Stepwise mutation of a minibinder against a BrnT family toxin from Geomonas

The target was a BrnT family toxin from Geomonas, possibly one domain of the full protein. BrnT proteins are ribonuclease toxins that are neutralised by partner BrnA antitoxins. The binder was a 93-residue minibinder. Structures and outcomes alike were computed with a structure prediction model, not measured, and real binding may differ.

Target sequence: MKLDWDERKGALNLVKHGCDFADAAEIFLGNHLETRDERRDYGERRFIVMGYIKNRVMVAMYTCRGTDTIRIISRRKANIREKERFENAVANRLGKG

Starting design: ITLRQGPYGGIDPHTERGAEFLEFLLEIVAKKYRNDLEGLRFLLAKIRNGKRYLERKYADPKSGMSEEAYEAFKKVLDKYEKEVEELIKKLEQ

Predicted complex (target, then binder):
Amino acid sequence: MKLDWDERKGALNLVKHGCDFADAAEIFLGNHLETRDERRDYGERRFIVMGYIKNRVMVAMYTCRGTDTIRIISRRKANIREKERFENAVANRLGKG
Amino acid sequence: ITLRQGPYGGIDPHTERGAEFLEFLLEIVAKKYRNDLEGLRFLLAKIRNGKRYLERKYADPKSGMSEEAYEAFKKVLDKYEKEVEELIKKLEQ
């Protein structure tokens, strides 16, 4: 299943498998950790993002093509080490404040 | 690695286009959770956190946020706070 956002309507085009777009949108709406994937053999900028879906830490990979297109490549639960790193990063920012 | 606060994600938070993208994301997630009380409560918390962040950012003279950008983001966040609150009330009845 694909979701495209028509630029004439002012929405981004998102290409996804299944229901992953709504999950990525939810991650973007809150605190999240973003890392650019430095591998340039893709021809597109790739990003790894970690954030909350409800109260669960999830990891998504997406690409950004052109000015308005985001394509979700994958989505999974964060493992224990990733969850601890993410939660520590959020806690340190709030504590430093 | 970059920690981002609030609902702005990888979107430019200083433009009306950023507010349009925020609205697009909120519509999708509100639709996802339209019959899910737990999901709507988490979404509402994210919206309220985003509103607090917006007010702090606009109040900071060094932020550079224009009144137009502020009003655009505020309008979207206020709209969806109200809509999500109404959905929650409907499901609790």

The starting design met the target through an N-terminal strand and two helices. Backbone hydrogen bonds from the binder's Thr2 and Arg4 joined its strand to the target strand at Glu34 and His32, while Leu3 lay against the target's Leu33, Val90 and Arg93. The binder's first helix ran along a target helix, with Leu25, Leu26, Ile28 and Val29 covering a largely hydrophobic stretch from Phe21 to Leu29. At the end of that helix, Tyr33 met the target's Glu26 and Lys54. Nearby, Asp36 and Glu38 formed salt bridges with Lys54, and Phe42 packed against Lys54 and Asn55. Lys46, on the second helix, hydrogen-bonded to the backbone of the target's Glu26 and Tyr52.

Each step below started from the best design so far and was compared with it.

1. Step 1 combined Phe24→Leu and Phe42→Met. Phe24, on the first helix, had packed against the target's Trp5; Phe42, on the second, had covered Lys54 and Asn55. The double mutant ranked lower and was set aside. Leu24 now touched the target's Lys2 in place of Trp5, and Met42 kept Lys54 but lost Asn55. The binder's Ile1 and Leu3 also each lost a contact. The reduced contact may have contributed, but the pair does not show which mutation mattered more.

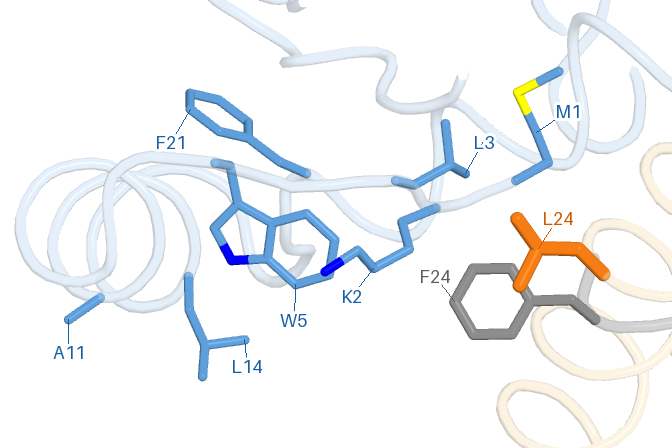
Close-up of Phe24→Leu, with the old side chain in gray, the new one in orange and target residues including Lys2, Trp5 and Phe21 in blue. Throughout, dashed lines are the polar contacts of just the one model drawn; the text goes by what most predictions agree on, which may be fewer bonds.

2. Step 2 made a single mutation, Tyr33→Ile, near the end of the first helix. Tyr33 had hydrogen-bonded to the target's Glu26 and packed against both Glu26 and Lys54. The change was predicted to diminish binding severely, and the best design so far was kept. The model no longer placed the binder with confidence, so no new contacts could be read. A likely reason is that isoleucine has neither the hydroxyl group nor the aromatic ring of tyrosine.

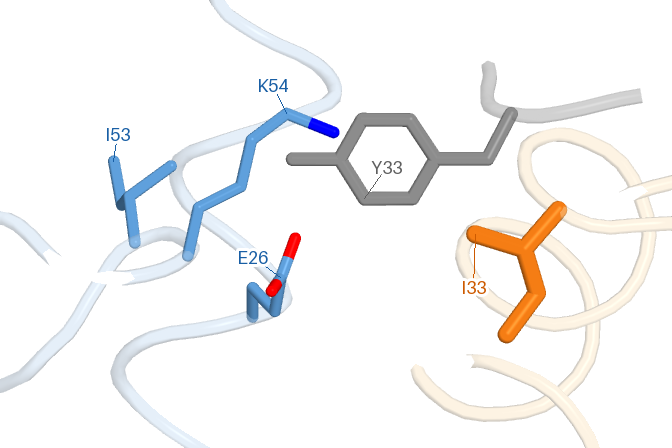
Close-up of Tyr33→Ile, with the target's Glu26, Ile53 and Lys54.

3. Step 3 paired Arg17→Tyr with Phe42→Met. Arg17, on the first helix, had formed a salt bridge with the target's Asp68, and Phe42 had packed against Lys54 and Asn55. This version ranked lower than the best design so far and was not carried forward. Tyr17 gained contact with the target's Trp5 and His32, including a hydrogen bond to His32, while Met42 kept only Lys54. The binder also shifted, and Arg4 lost its salt bridge to Glu34 while Lys46 lost its hydrogen bonds to the target backbone. Those losses may have outweighed the gains at Tyr17, though the two mutations cannot be separated.

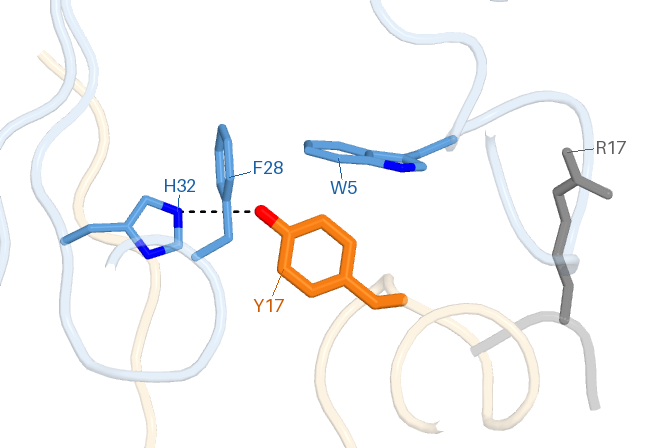
Close-up of Arg17→Tyr, with the old binder laid onto the new pose and the target's Trp5, Phe28 and His32 drawn.

4. Step 4 introduced Gly50→Asn on the second helix. Gly50 had no steady contact with the target. The mutant ranked higher and became the best design so far, carrying Asn50 into the following steps. The Asn50 side chain hydrogen-bonded to the backbone of the target's Leu29, and the binder's Leu25 gained contact with Phe21. The gain probably came from the polar amide of asparagine, since glycine has no side chain to offer.

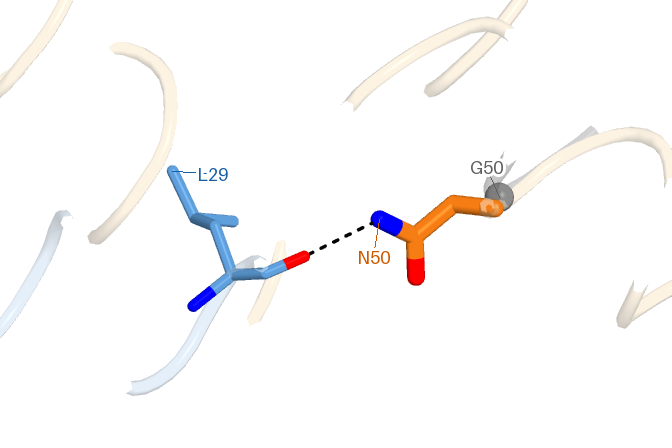
Close-up of Gly50→Asn, with the target's Leu29.

5. Step 5 combined Arg4→Tyr, in the N-terminal strand, with Asp36→Leu, in the loop after the first helix. In the best design so far, the Arg4 side chain made only marginal contact with the target's Glu34, whereas Asp36 held a salt bridge with Lys54. Together the mutations ranked far lower, and neither was retained. No contacts could be assigned, because the predicted placement had become unreliable. Leucine cannot replace the negative charge opposite Lys54, which may be part of the problem, but the share due to Tyr4 is unknown.

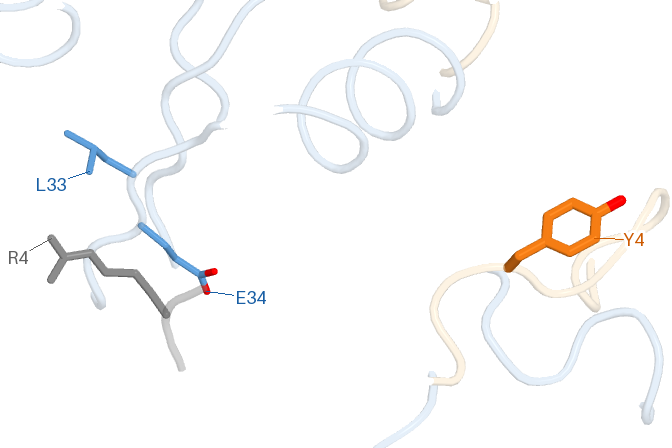
Close-up of Arg4→Tyr, with the variant laid onto the earlier design's pose and the target's Leu33 and Glu34 drawn.

6. Step 6 changed two neighbours on the first helix, Phe24→Asn and Leu25→Glu. Phe24 had packed against the target's Leu12 and Phe21, and Leu25 against Phe21, Ala25 and Leu29. The pair was predicted to weaken binding greatly, so the best design so far stood. Confidence in the pose was lost, leaving no new contacts to describe. A polar and a charged side chain probably suited these hydrophobic surroundings poorly, although the step does not divide the blame between them.

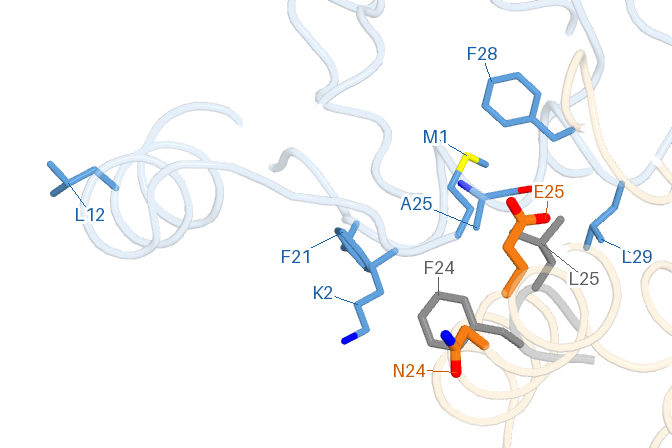
Close-up of Leu25→Glu and Phe24→Asn, with target residues including Leu12, Phe21, Ala25 and Leu29.

7. Step 7 tested Arg56→Leu on the second helix. Arg56 had sat near the target's Lys96, another positive charge, and made no favourable contact. The ranking was essentially unchanged, and the mutation was not adopted. Leu56 had no steady contact with the target. Removing the like charge brought no visible benefit, which suggests that this position lay at the margin of the interface.

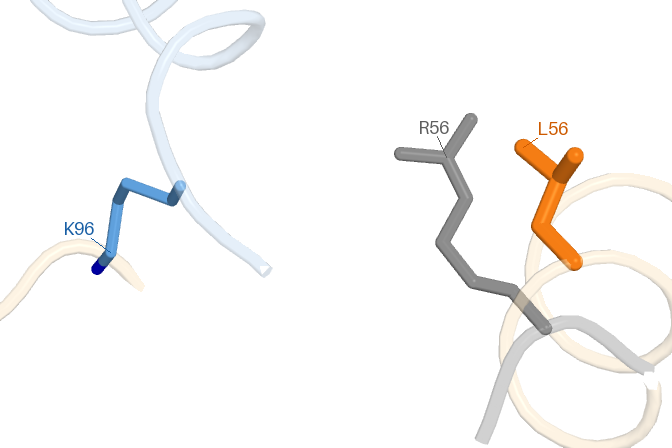
Close-up of Arg56→Leu, with the target's Lys96.

8. Step 8 returned to position 24 with Phe24→Met alone. The phenylalanine had packed against the target's Leu12 and Phe21. The mutant ranked level with the best design so far, which was left as it was. Met24 reached the target's Met1 and Lys2 instead, and the pose shifted. Lys46 gained a salt bridge with Glu26 but lost its hydrogen bond to that residue's backbone, while Lys32 lost its salt bridge with Glu26. Methionine is also hydrophobic, which may be why the exchange was tolerated.

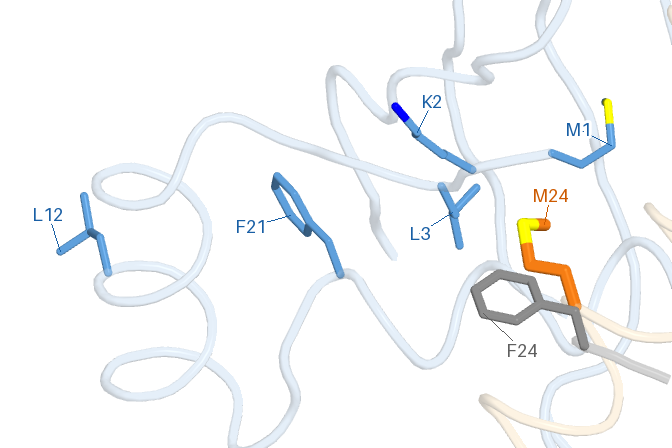
Close-up of Phe24→Met, with target residues including Met1, Lys2, Leu12 and Phe21.

9. Step 9 made the mutation Phe21→Leu, one turn earlier on the first helix. Phe21 had only brushed the target's Ile70. Predicted binding was much the same, and the best design so far was retained. Leu21 made no steady contact. With so little contact to lose, the exchange of one hydrophobic residue for another probably mattered little.

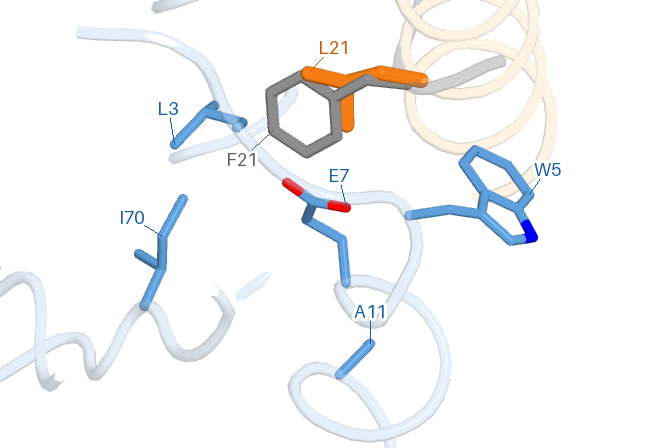
Close-up of Phe21→Leu, with target residues including Leu3, Trp5 and Ile70.

10. Step 10 paired Val29→Tyr with Lys46→Leu. Val29, on the first helix, had packed against the target's Ala25, Glu26 and Leu29. Lys46, on the second, had hydrogen-bonded to the backbone of Glu26 and Tyr52 and packed against Leu29 and Gly30. The double mutant ranked far lower and was rejected. Its pose was too uncertain to yield contacts. Tyrosine may have been too large for the space valine had filled, but the loss of the lysine could equally have contributed.

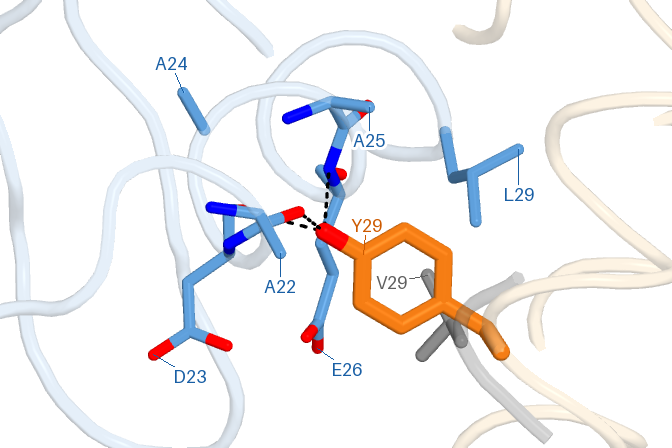
Close-up of Val29→Tyr, with target residues including Ala25, Glu26 and Leu29.

11. Step 11 examined position 29 by itself, with Val29→Arg. The valine had the same contacts as before, with the target's Ala25, Glu26 and Leu29. Again there was a large predicted loss of binding, and the valine was kept. The model gave no dependable placement for the mutant. Arginine is much larger than valine and carries a charge, and either property could have disturbed the packing there.

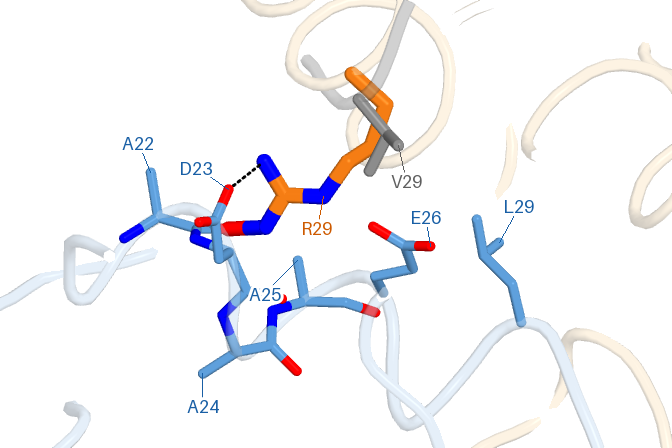
Close-up of Val29→Arg, with target residues including Ala25, Glu26 and Leu29.

12. Step 12 combined Gly6→Val, in the N-terminal loop, with Leu43→Phe, on the second helix. Gly6 had no steady contact with the target, and Leu43 only grazed Leu29. The pair was predicted to diminish binding, so the best design so far did not change. Val6 came within marginal reach of the target's Phe28, Leu29, Gly30 and His32, and Phe43 touched Leu29 no more firmly than leucine had. These contacts do not explain the drop, nor do they show which mutation caused it.

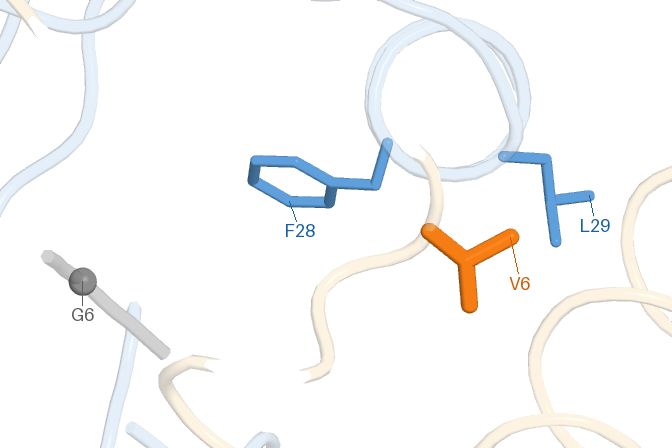
Close-up of Gly6→Val, with the old binder laid onto the new pose and the target's Phe28 and Leu29 drawn.

13. Step 13 combined Tyr33→Trp with Asp36→Lys. Tyr33 had hydrogen-bonded to the target's Glu26 and packed against Glu26 and Lys54; Asp36 had formed a salt bridge with Lys54. The double mutant ranked far lower, leaving both original residues in place. Trp33 kept its packing on Lys54 but lost Glu26, and Lys36 had no steady contact. The pose shifted, and Lys46 lost contacts with Glu26 and Leu29. Placing a positive charge where Asp36 had faced Lys54 was probably unfavourable, though the effect of Trp33 was not isolated.

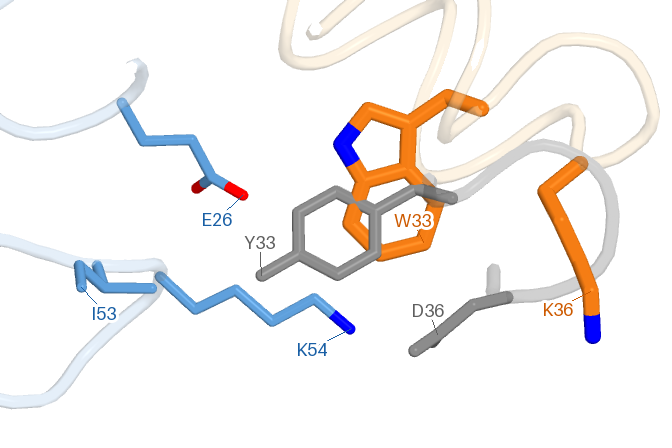
Close-up of Tyr33→Trp and Asp36→Lys, with the target's Glu26, Ile53 and Lys54.

14. Step 14 paired Ile1→Gln, at the N-terminus, with Phe24→Met. Ile1 had no steady contact in the best design so far, while Phe24 packed against the target's Leu12 and Phe21. This combination was predicted to boost binding and became the best design so far, so Gln1 and Met24 joined Asn50. Gln1 packed against the target's Leu33, and Met24 against Met1 and Lys2. The pose shifted, adding backbone hydrogen bonds from Leu3 to Arg93 and from Gly6 to Phe28, though Lys32 lost its salt bridge with Asp23. Because Phe24→Met alone had changed little, the gain probably depended on Gln1, either by itself or together with Met24.

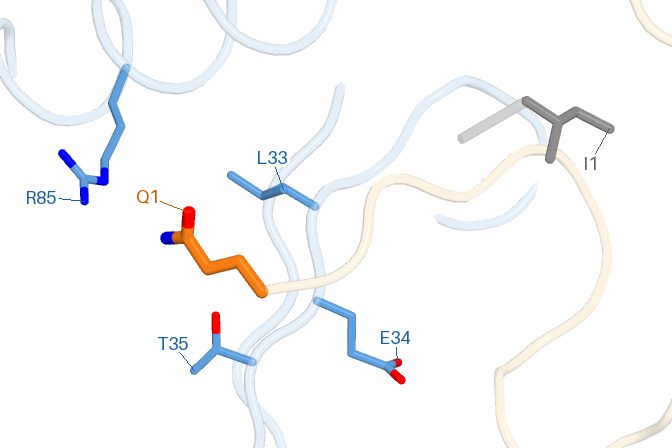
Close-up of Ile1→Gln, with the old binder laid onto the new pose and the target's Leu33, Glu34, Thr35 and Arg85 drawn.

15. Step 15 introduced Leu3→Asn in the N-terminal strand. Leu3 had packed against the target's His32, Leu33, Val90 and Arg93, and its backbone had hydrogen-bonded to Arg93. The mutant ranked lower, and Leu3 was retained. Asn3 packed only against Leu33. The pose shifted, and the backbone hydrogen bond between Gly6 and Phe28 was also lost. Asparagine is smaller and more polar than leucine, so it was probably a poorer match for hydrophobic neighbours such as Leu33 and Val90.

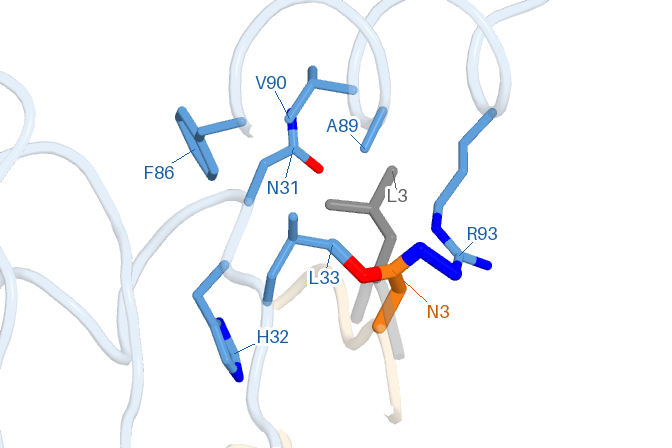
Close-up of Leu3→Asn, with target residues including His32, Leu33, Val90 and Arg93.

16. Step 16 exchanged one hydrophobic residue for its isomer, Leu25→Ile, on the first helix. Leu25 had packed against the target's Ala25, Phe28 and Leu29. The change was predicted to diminish binding and was not kept. Ile25 touched the same three residues, but contacts elsewhere disappeared, among them the backbone hydrogen bond from Gly6 to Phe28 and the salt bridge from Lys32 to Asp20. The contacts at position 25 itself do not explain the result.

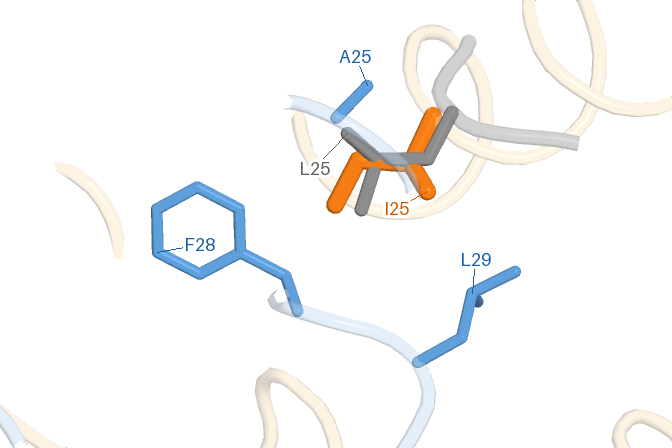
Close-up of Leu25→Ile, with the target's Ala25, Phe28 and Leu29.

17. Step 17 combined Arg4→Leu with Lys46→His. Arg4 had paired with His32 through its backbone, packed against that residue and formed a salt bridge with Glu34. Lys46 had formed a salt bridge with Glu26 and packed against Glu26, Leu29 and Gly30. The double mutant performed about as well as the best design so far, which was not replaced. Leu4 kept the backbone pairing and packed against His32 and Glu34, and His46 hydrogen-bonded to Glu26 while still touching Leu29. These preserved contacts may account for the near-equal ranking.

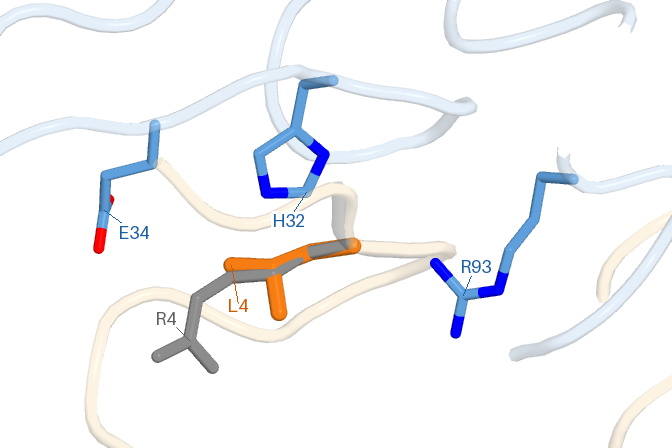
Close-up of Arg4→Leu, with the target's His32, Glu34 and Arg93.

18. Step 18 paired Gln1→Trp with Tyr33→Arg. Gln1 had packed against the target's Leu33; Tyr33 had hydrogen-bonded to Glu26 and packed against Glu26 and Lys54. The combination ranked far lower, and the best design so far remained in place. Trp1 spread over six target residues, including Leu33, Thr35 and Arg85, and Arg33 formed salt bridges with Asp23 and Glu26. However, Arg33 also lay close to the like charge of Lys54, and Leu3 and Gly6 lost their backbone hydrogen bonds to Arg93 and Phe28. The repulsion at Lys54 may have contributed, but the mutations were not tested apart.

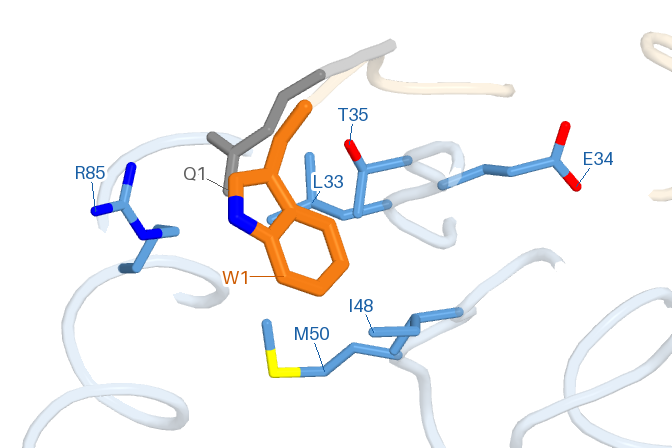
Close-up of Gln1→Trp, with target residues including Leu33, Glu34, Thr35 and Arg85.

The best design overall was the one from step 14. It carried Ile1→Gln, Phe24→Met and Gly50→Asn, and it ranked higher than the starting design.

Final design: QTLRQGPYGGIDPHTERGAEFLEMLLEIVAKKYRNDLEGLRFLLAKIRNNKRYLERKYADPKSGMSEEAYEAFKKVLDKYEKEVEELIKKLEQ

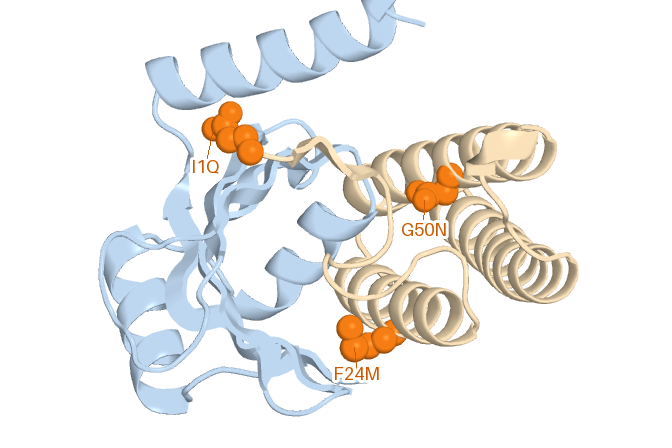
The whole final complex, with the target in pale blue, the binder in pale orange and the side chains that differ from the start as orange spheres.

What this target wants from a binder

The predictions favored a strand that pairs with the target's His32 and Glu34, with leucine at position 3 over Leu33 and Val90. Position 4 appeared more permissive: leucine was tolerated there alongside a change at 46, whereas tyrosine was tested only in a pair that failed badly. Gln1 was probably helpful, but its effect was never isolated.

Along the target helix from Ala22 to Leu29, the predictions favored compact hydrophobic side chains. Val29 was the clearest case, since arginine alone was strongly disfavored. Leu25 was preferred even to isoleucine. Position 24 accepted methionine in place of phenylalanine, and position 21 accepted leucine.

Around Glu26 and Lys54, Tyr33 was the residue to keep. Isoleucine alone was very costly, and tryptophan and arginine each appeared in strongly disfavored pairs. An acidic residue at 36 suited Lys54, although both replacements were tested only in combination. Phe42 also seemed worth keeping, with the same reservation. At position 46, a side chain able to reach Glu26 looked sensible, and histidine was tolerated.

Asparagine at position 50 offered a modest, well-isolated lesson: a polar side chain that reaches the backbone of Leu29 was predicted to help. Changes to avoid were bulk or charge at 29, a polar residue at 3, and the loss of tyrosine at 33. New contacts alone were not a reliable guide, because several variants gained them and still ranked lower.